Mutational analysis of a minibinder against a Kosakonia DUF3806 protein

The target is a DUF3806 domain-containing protein from Kosakonia.

Target sequence: MSIHRRALGKGPYYVALLAWLTFTPAHVALAALQLSHYDKLETVESITADKAVTAQLKKLLGNQYDNFIANFDVYGEPHLTSAGGLFVSGWMQHLAQENASAFVIYPDGRLSAAWILPDSSAVNYRTNHPDDGMDKDIKQWASQLDGKTLPDMAPQASNKPGA

Starting binder sequence: SNKEIHEMIKELFKEIKEATNNEKLQEVLQKLIELVEENMDESVEELLEKAIELLDKEIEETEDENDRYALEVLREEVQEPLDIVKALN

Computed backbone of the complex, before any changes:
């Protein structure tokens, strides 16, 4: 019986190539977003339909994506953040204090998202960069929501063992 | 196979080109697609090295910081399989 050394040597190569083919398109497309194009009311609506943005929001939010995205019936004024991201907000028509969402996205893939629902006093918050603490533009947005409580998310400090 | 990986690389570049609305990235990806078509008989390593050379030239010539960043991300994505292929050889 001969051992097929060449086949074993190629297996990890094909697995790596397959992973590369699967994940690369969304990563590059997100990096290529020209966020300054979306900083106006007349353009911002298209960003929640963008394939790369949608993929990142679904990855971050999982089973909460539908609750989050359903709030984008009416869009608020977007803006570029001081760190070069794009802030986007929206709400269900006539329900801006009950069904509202916001997110900040960066070309490097950083994403933070927040949403409220009428059955909770909590602002729901998810981020893929939690060491940075809560996004300040989302914090500012949430401060305008009556009767809603922000989660406590301070920037990650070194968590040393206590005595 | 002889050309299977070359076709997969070409299809990847087409997929990225279709996924973005960034015109500079689309332009460079079209050049990369043509590069693959012109180099179907080269090794995957030689093809990827030429792709990196093309991307390095485009990055150097690109003034817009957002466009340059997108090209740099694409370059790093192409570098990854090149590193793998070199490790196998």
């Amino acid at each position: 019986m001969s051992i097929h050394r060449r086949a074993l040597g190629k297996g990890p190569y094909y697995v790596a190539l397959l992973a590369w083919l699967t994940f690369t398109p969304a990563h590059v497309a997100l990096a290529a977003l020209q966020l300054s194009h979306y900083d106006k009311l007349e353009t911002v609506e298209s960003i929640t339909a963008d394939k790369a943005v949608t993929a990142q929001l679904k990855k971050l939010l999982g089973n909460q994506y539908d609750n989050f995205i359903a709030n984008f019936d009416v869009y608020g004024e977007p803006h570029l953040t001081s760190a070069g991201g794009l802030f986007v907000s929206g709400w269900m028509q006539h329900l801006a204090q009950e069904n509202a969402s916001a997110f900040v996205i960066y070309p490097d893939g950083r994403l933070s998202a927040a949403w409220i629902l009428p059955d909770s006093s909590a602002v729901n918050y998810r981020t893929n960069h939690p060491d940075d603490g809560m996004d300040k533009d989302i914090k500012q947005w949430a401060s305008q929501l009556d009767g809603k409580t922000l989660p406590d998310m301070a920037p990650q400090a070194s968590n040393k063992p206590g005595a | 196979s002889n050309k299977e990986i070359h076709e997969m690389i070409k299809e990847l570049f087409k997929e990225i080109k279709e996924a973005t609305n960034n015109e500079k990235l689309q332009e460079v990806l079209q050049k990369l697609i043509e590069l693959v078509e012109e180099n179907m008989d080269e090794s995957v390593e030689e093809l990827l090295e030429k792709a990196i050379e093309l991307l390095d030239k485009e990055i150097e010539e690109t003034e817009d910081e957002n466009d340059r960043y997108a090209l740099e991300v694409l370059r790093e994505e192409v570098q990854e399989p090149l590193d793998i292929v070199k490790a196998l050889n």

All structures and binding outcomes here are predictions from modeled interfaces, not measurements.

Round 1 tests p.Glu15Pro + p.Asn22Phe in the binder. Glu15, in helix 1, rests against target Pro25, and loop residue Asn22 hydrogen-bonds to the backbone of target Ala32. Scoring places the pair far below the running best, here the starting design. No reliable pose emerges. Proline may distort the helix, and phenylalanine cannot make the side-chain hydrogen bond.

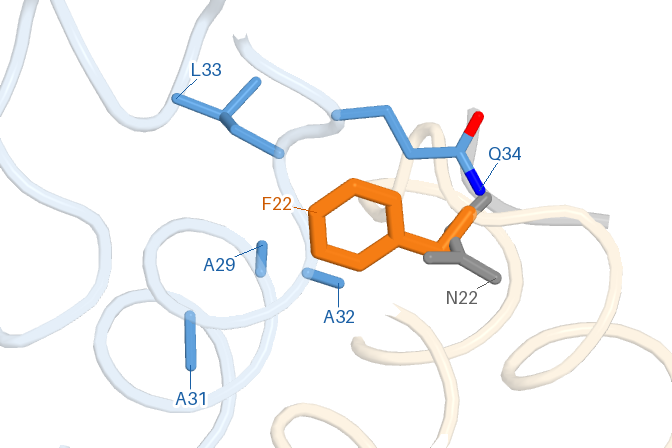
The p.Asn22Phe variant laid onto the earlier pose near target Ala32 and Gln34, with the old side chain gray, the new one orange and target residues blue. Here and below, any dashes link polar atoms that lie close in one sampled model; a bond that most other predictions lack is treated as absent in the text.

Round 2 introduces p.Leu12Thr + p.Tyr69Lys. Leu12 contacts target Trp20, Leu21, Thr24 and Pro25, while Tyr69, in helix 4, meets target Ala31, Pro107 and Asp108. The predicted effect on binding is neutral, and neither mutation is kept. Thr12 retains only Trp20 and Leu21, and Lys69 finds no lasting partner, suggesting that the lost contacts are dispensable.

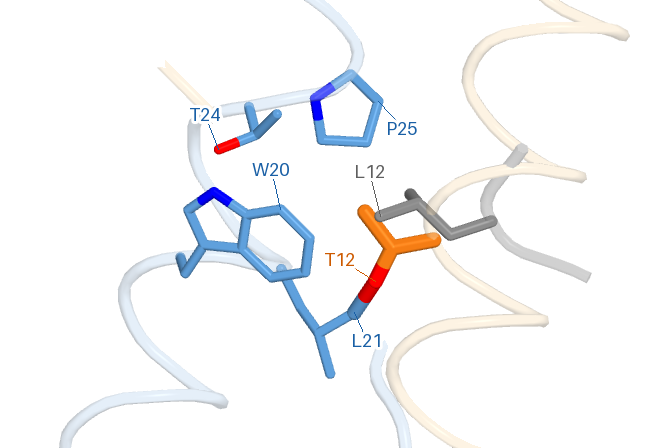
Mutation p.Leu12Thr beside target Trp20, Leu21, Thr24 and Pro25.

Round 3 combines p.Met8Val + p.Asn66Leu. Met8 lies against target Leu17 and Leu21, and Asn66 against target Gln34. Placed in the running best, the pair shifts predicted binding unfavorably. The pose is uncertain, but valine may be too short to replace methionine, or leucine may suit its polar neighbor poorly.

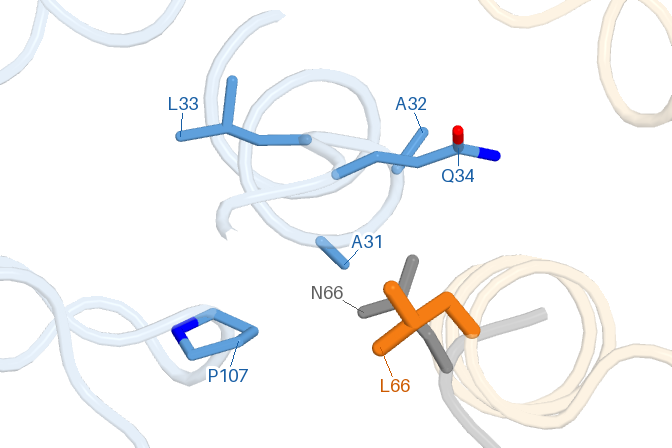
Mutation p.Asn66Leu near target Leu33 and Gln34.

Round 4 applies p.Tyr69Asn + p.Val73Ala. Both original residues touch target Ala31, and Val73 also meets target His27 and Val28. The pair is expected to impair binding and yields no dependable pose. Since Tyr69 was replaced without net cost in round 2, reduced packing at position 73 is the likelier cause.

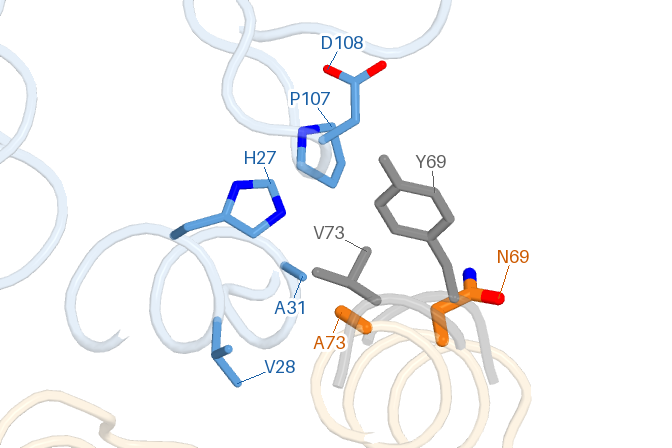
Mutations p.Tyr69Asn + p.Val73Ala with target His27, Val28, Ala31, Pro107 and Asp108.

Round 5 examines p.Leu25Phe + p.Val73Ile. Leu25, in helix 2, shares target Val28 with Val73. Versus the running best, the variant is predicted to bind far worse. Its placement is unresolved, though enlarging both side chains may crowd the same patch of target helix.

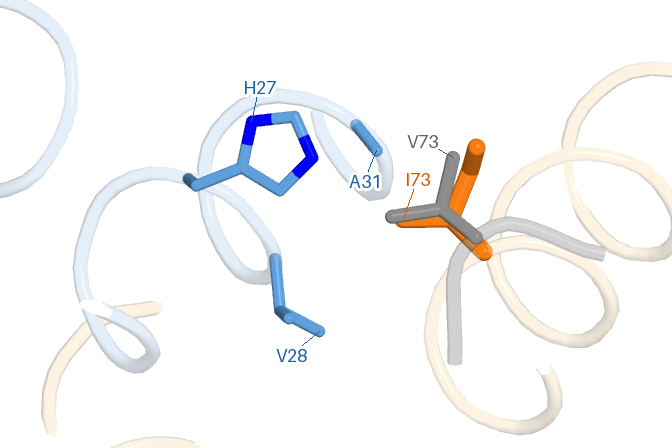
Mutation p.Val73Ile beside target His27, Val28 and Ala31.

Round 6 tests p.Leu12Gln + p.Asn66His, replacing the leucine that spans target Trp20 to Pro25 and the asparagine beside target Gln34. Scoring places the pair level with the running best, which stays unchanged. Gln12 keeps most of the packing and hydrogen-bonds to the Trp20 backbone, while His66 still meets Gln34. Both sites appear to accept polar residues.

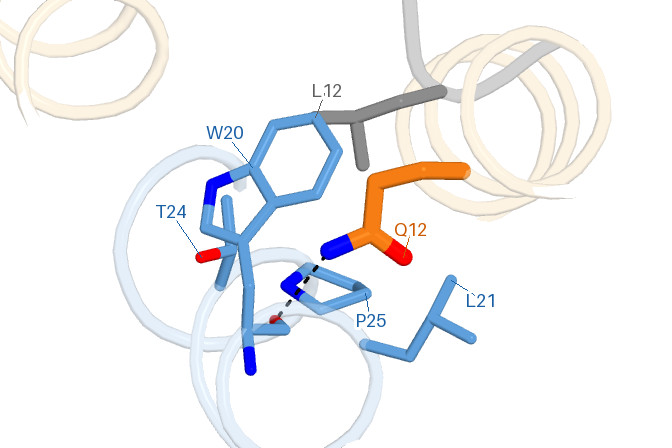
Mutation p.Leu12Gln with target Trp20, Leu21, Thr24 and Pro25.

Round 7 introduces p.Asn21His + p.Glu77Asp. Loop residue Asn21 only grazes target Tyr38. Glu77, in helix 4, hydrogen-bonds to target Thr24 and His27 and, through its backbone, to target Trp20. The predicted effect is strongly detrimental, with no credible pose. The shorter aspartate may fail to reach across the interface, although His21 could also contribute.

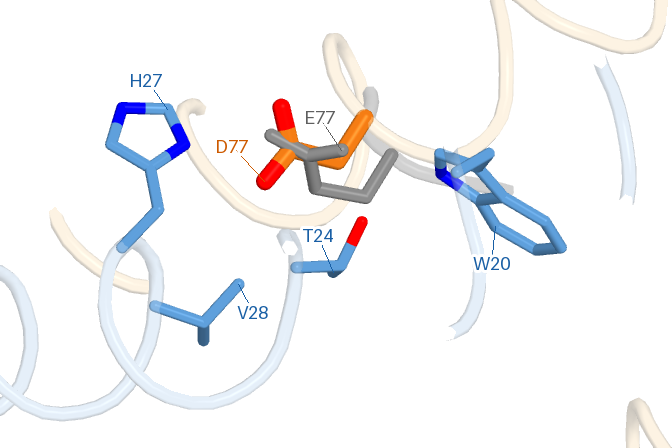
Mutation p.Glu77Asp near target Trp20, Thr24, His27 and Val28.

Round 8 combines p.Val73Gln + p.Glu77Phe, at two positions one helical turn apart that both contact target His27. In the running best, they shift modeled binding sharply for the worse. No pose can be trusted. Glutamine may be too long for position 73, and phenylalanine leaves position 77 without a polar group.

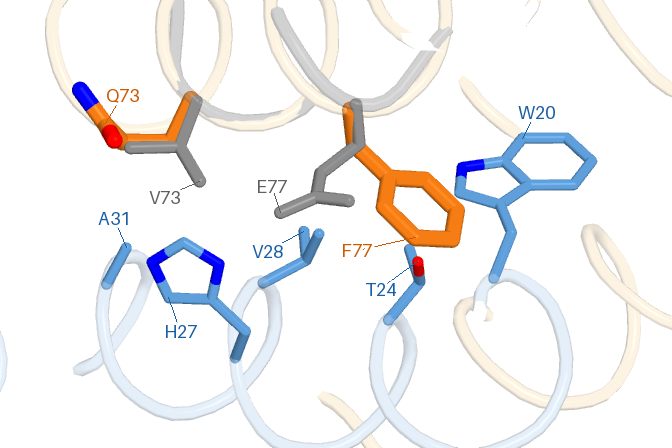
The p.Val73Gln + p.Glu77Phe variant laid onto the earlier pose by target Thr24, His27, Val28 and Ala31.

Round 9 applies p.Asp67Glu + p.Glu80Lys. Asp67 hydrogen-bonds to target Gln34, and Glu80 brushes target Trp20. The pair is expected to make no real difference to binding and is dropped. Glu67 loses the hydrogen bond and Lys80 has no persistent contact, so both sites seem peripheral in this design.

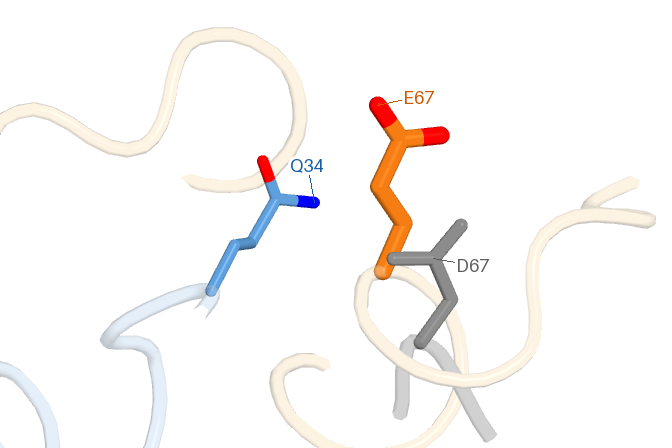
Mutation p.Asp67Glu beside target Gln34.

Round 10 examines p.Ile84Glu + p.Leu88Glu near the binder's C-terminus, where both residues lean on target Tyr13. The variant is predicted to bind about as well as the running best and is not retained. Glu84 meets target Ala16, while Glu88 contacts target Pro12 and Tyr13 and hydrogen-bonds to the Tyr13 backbone. These contacts may offset the loss of hydrophobic surface.

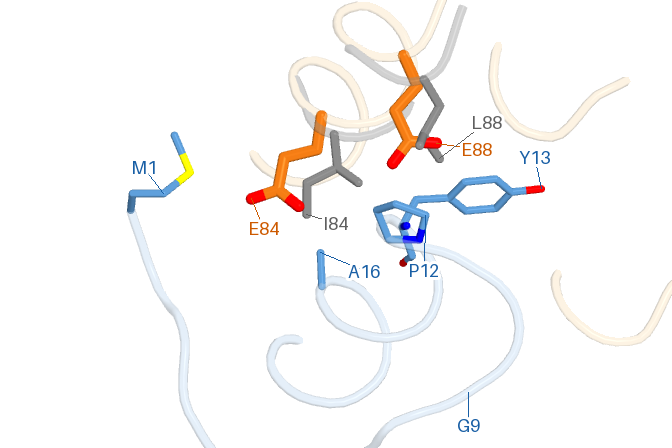
Mutations p.Ile84Glu + p.Leu88Glu with target Pro12, Tyr13 and Ala16.

Round 11 tests p.Ala19Leu + p.Val73Thr. Ala19, in helix 1, scarcely reaches target Ala29, and Val73 sits against target His27, Val28 and Ala31. Scoring places the pair above the running best, and both mutations are carried forward. Leu19 covers target Pro25 and Ala29, while Thr73, close to valine in size, keeps all three partners. Added nonpolar packing is a plausible cause, but neither mutation is tested alone.

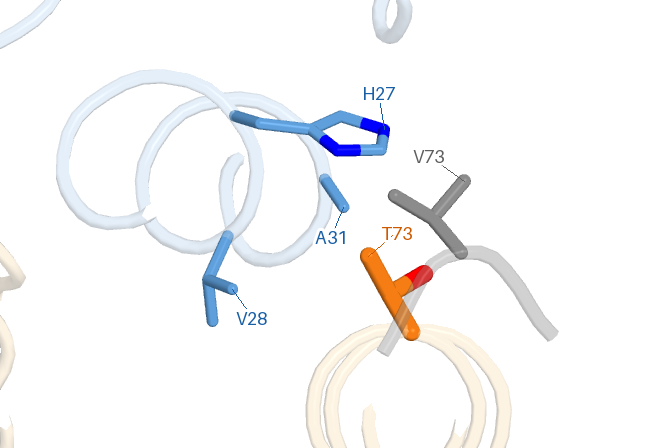
Mutation p.Val73Thr against target His27, Val28 and Ala31.

Round 12 introduces p.Asn66Glu + p.Pro81Gly. Asn66 touches target Gln34, and Pro81, within helix 4, touches target Trp20. The predicted effect is favorable, and the variant becomes the running best. Glu66 adds hydrogen bonds to the backbone of target Leu35 and Ser36 and to the Ser36 side chain. Gly81 makes little contact, but binder Glu80 now meets Trp20 and binder Ile84 moves from target Tyr13 to Ala16 and Leu17. The new bonds, or a helix that settles differently without proline, could account for the gain.

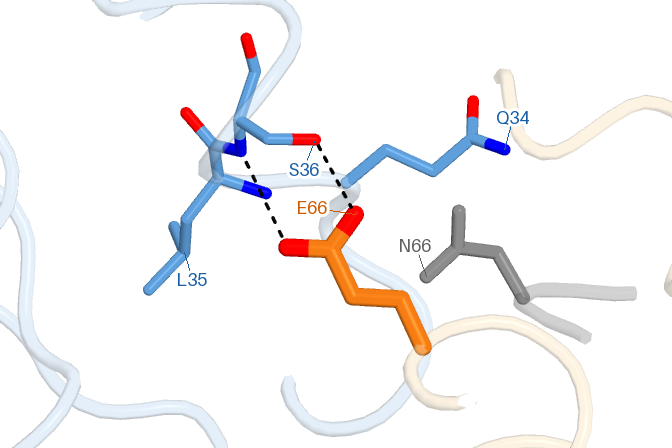
Mutation p.Asn66Glu with target Gln34, Leu35 and Ser36.

Round 13 combines p.Asn22Val + p.Thr73Trp. Asn22 hydrogen-bonds to the target Ala32 backbone and touches target Gln34, while Thr73 contacts target His27, Val28 and Ala31. The pair shifts predicted binding unfavorably and is discarded. Val22 loses the hydrogen bond, Trp73 loses His27, and binder Leu19, Leu25 and Tyr69 each shed a contact. Despite new bonds elsewhere, the bulky indole may pry the surfaces apart.

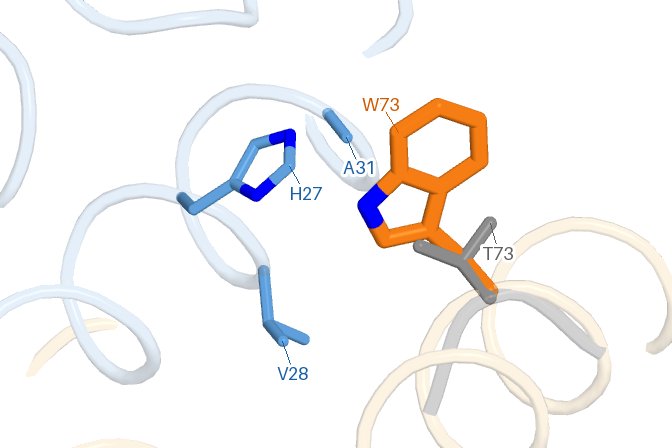
Mutation p.Thr73Trp by target His27, Val28 and Ala31, with the old binder laid onto the new pose.

Round 14 applies p.Glu77Tyr alone, removing the carboxylate that bonds to target Thr24 and His27. The mutation is expected to improve binding and is kept. Tyr77 preserves the backbone bond to target Trp20 and lies across target Thr24, His27 and Val28. Binder Glu18, Leu19 and Asn21 also gain hydrogen bonds to target Lys51 or Ala52. Ring packing and a shifted pose apparently outweigh the lost bonds, so the round 8 result may owe more to Gln73, or to the missing hydroxyl, than to the ring.

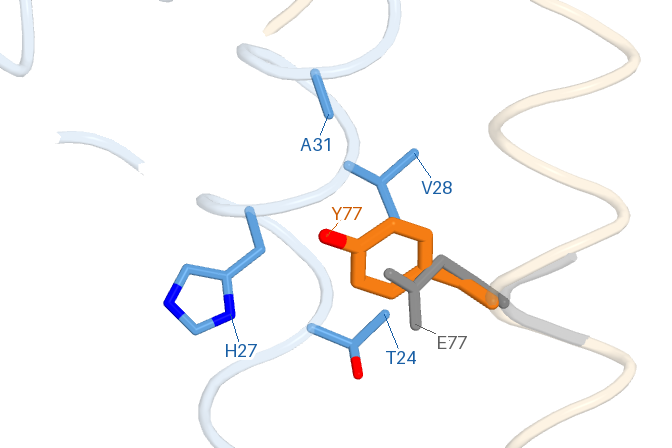
Mutation p.Glu77Tyr by target Thr24, His27 and Val28, with the old binder laid onto the new pose.

Round 15 examines p.Leu12Asn + p.Leu25Phe. Leu12 still contacts target Trp20, Leu21, Thr24 and Pro25, whereas Leu25 now only skims target Ala32. Versus the running best, the variant is predicted to bind better, and it is adopted. Asn12 exchanges its packing for a hydrogen bond to the target Leu21 backbone, Phe25 rests on Ala32, and binder Tyr77 packs against Trp20 while leaving His27. Phe25 also appeared in round 5, so its value may depend on the residue at position 73 or on the altered pose.

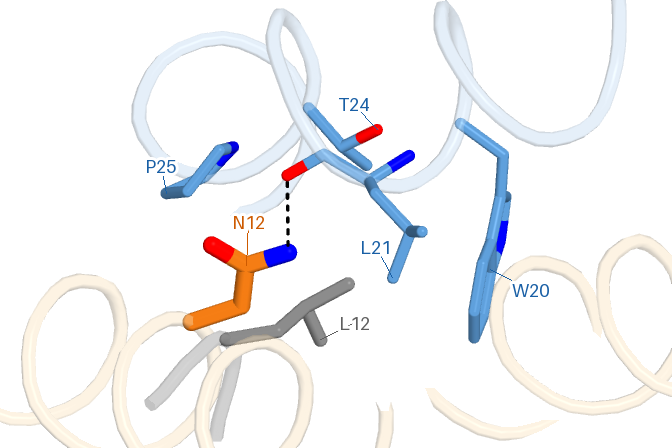
Mutation p.Leu12Asn near target Trp20, Leu21, Thr24 and Pro25.

Round 16 tests p.Leu19Glu + p.Glu66Ser. Leu19 contacts target Ala26 and shares a backbone hydrogen bond with target Ala52, and Glu66 now lies against target His37. Scoring places the pair far below the running best, which stands. Both new residues make only glancing contacts, and binder Asn21 loses target Lys51. A charge probably suits the alanine-rich patch poorly, and serine may be too short to reach His37.

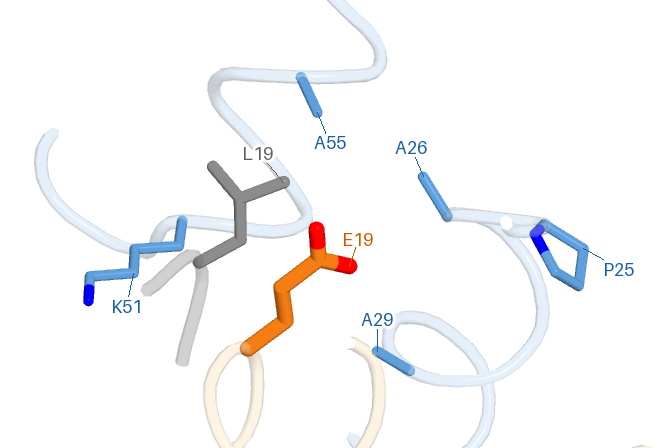
Mutation p.Leu19Glu among target Pro25, Ala26, Ala29 and Lys51.

The best design overall comes from round 15 and carries p.Leu12Asn + p.Ala19Leu + p.Leu25Phe + p.Asn66Glu + p.Val73Thr + p.Glu77Tyr + p.Pro81Gly. It is predicted to bind far better than the starting design, with a confidently modeled interface.

Final binder sequence: SNKEIHEMIKENFKEIKELTNNEKFQEVLQKLIELVEENMDESVEELLEKAIELLDKEIEETEDEEDRYALETLREYVQEGLDIVKALN

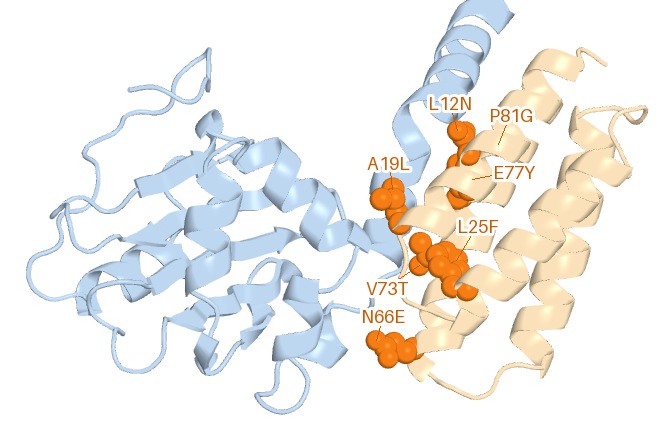
The final complex, with the target pale blue, the binder pale orange and side chains that differ from the start as orange spheres.

The predictions favor a binder that covers the target's largely nonpolar helical surface from Tyr13 to Ala32. Binder Met8, Ile16, Leu19, Phe25 and Ile84 supply hydrophobic packing, and Tyr77, the only mutation whose benefit is isolated, sets an aromatic ring against target Trp20 and Val28. Position 73 appears to need a compact, branched residue such as threonine or valine. Polar residues fit where they meet backbone or loop partners: binder Asn12 at target Leu21, binder Asn21 at target Lys51, and binder Glu66 at target His37. Positions 84 and 88 together tolerate glutamate in the starting design.

With the caveat that each comes from a paired mutation, the predictions argue against proline at binder position 15, a charge at 19, shortened side chains at 8 or 77, leucine or serine at 66, nonpolar replacements for Asn22, and anything larger or smaller than the valine-sized residue at 73.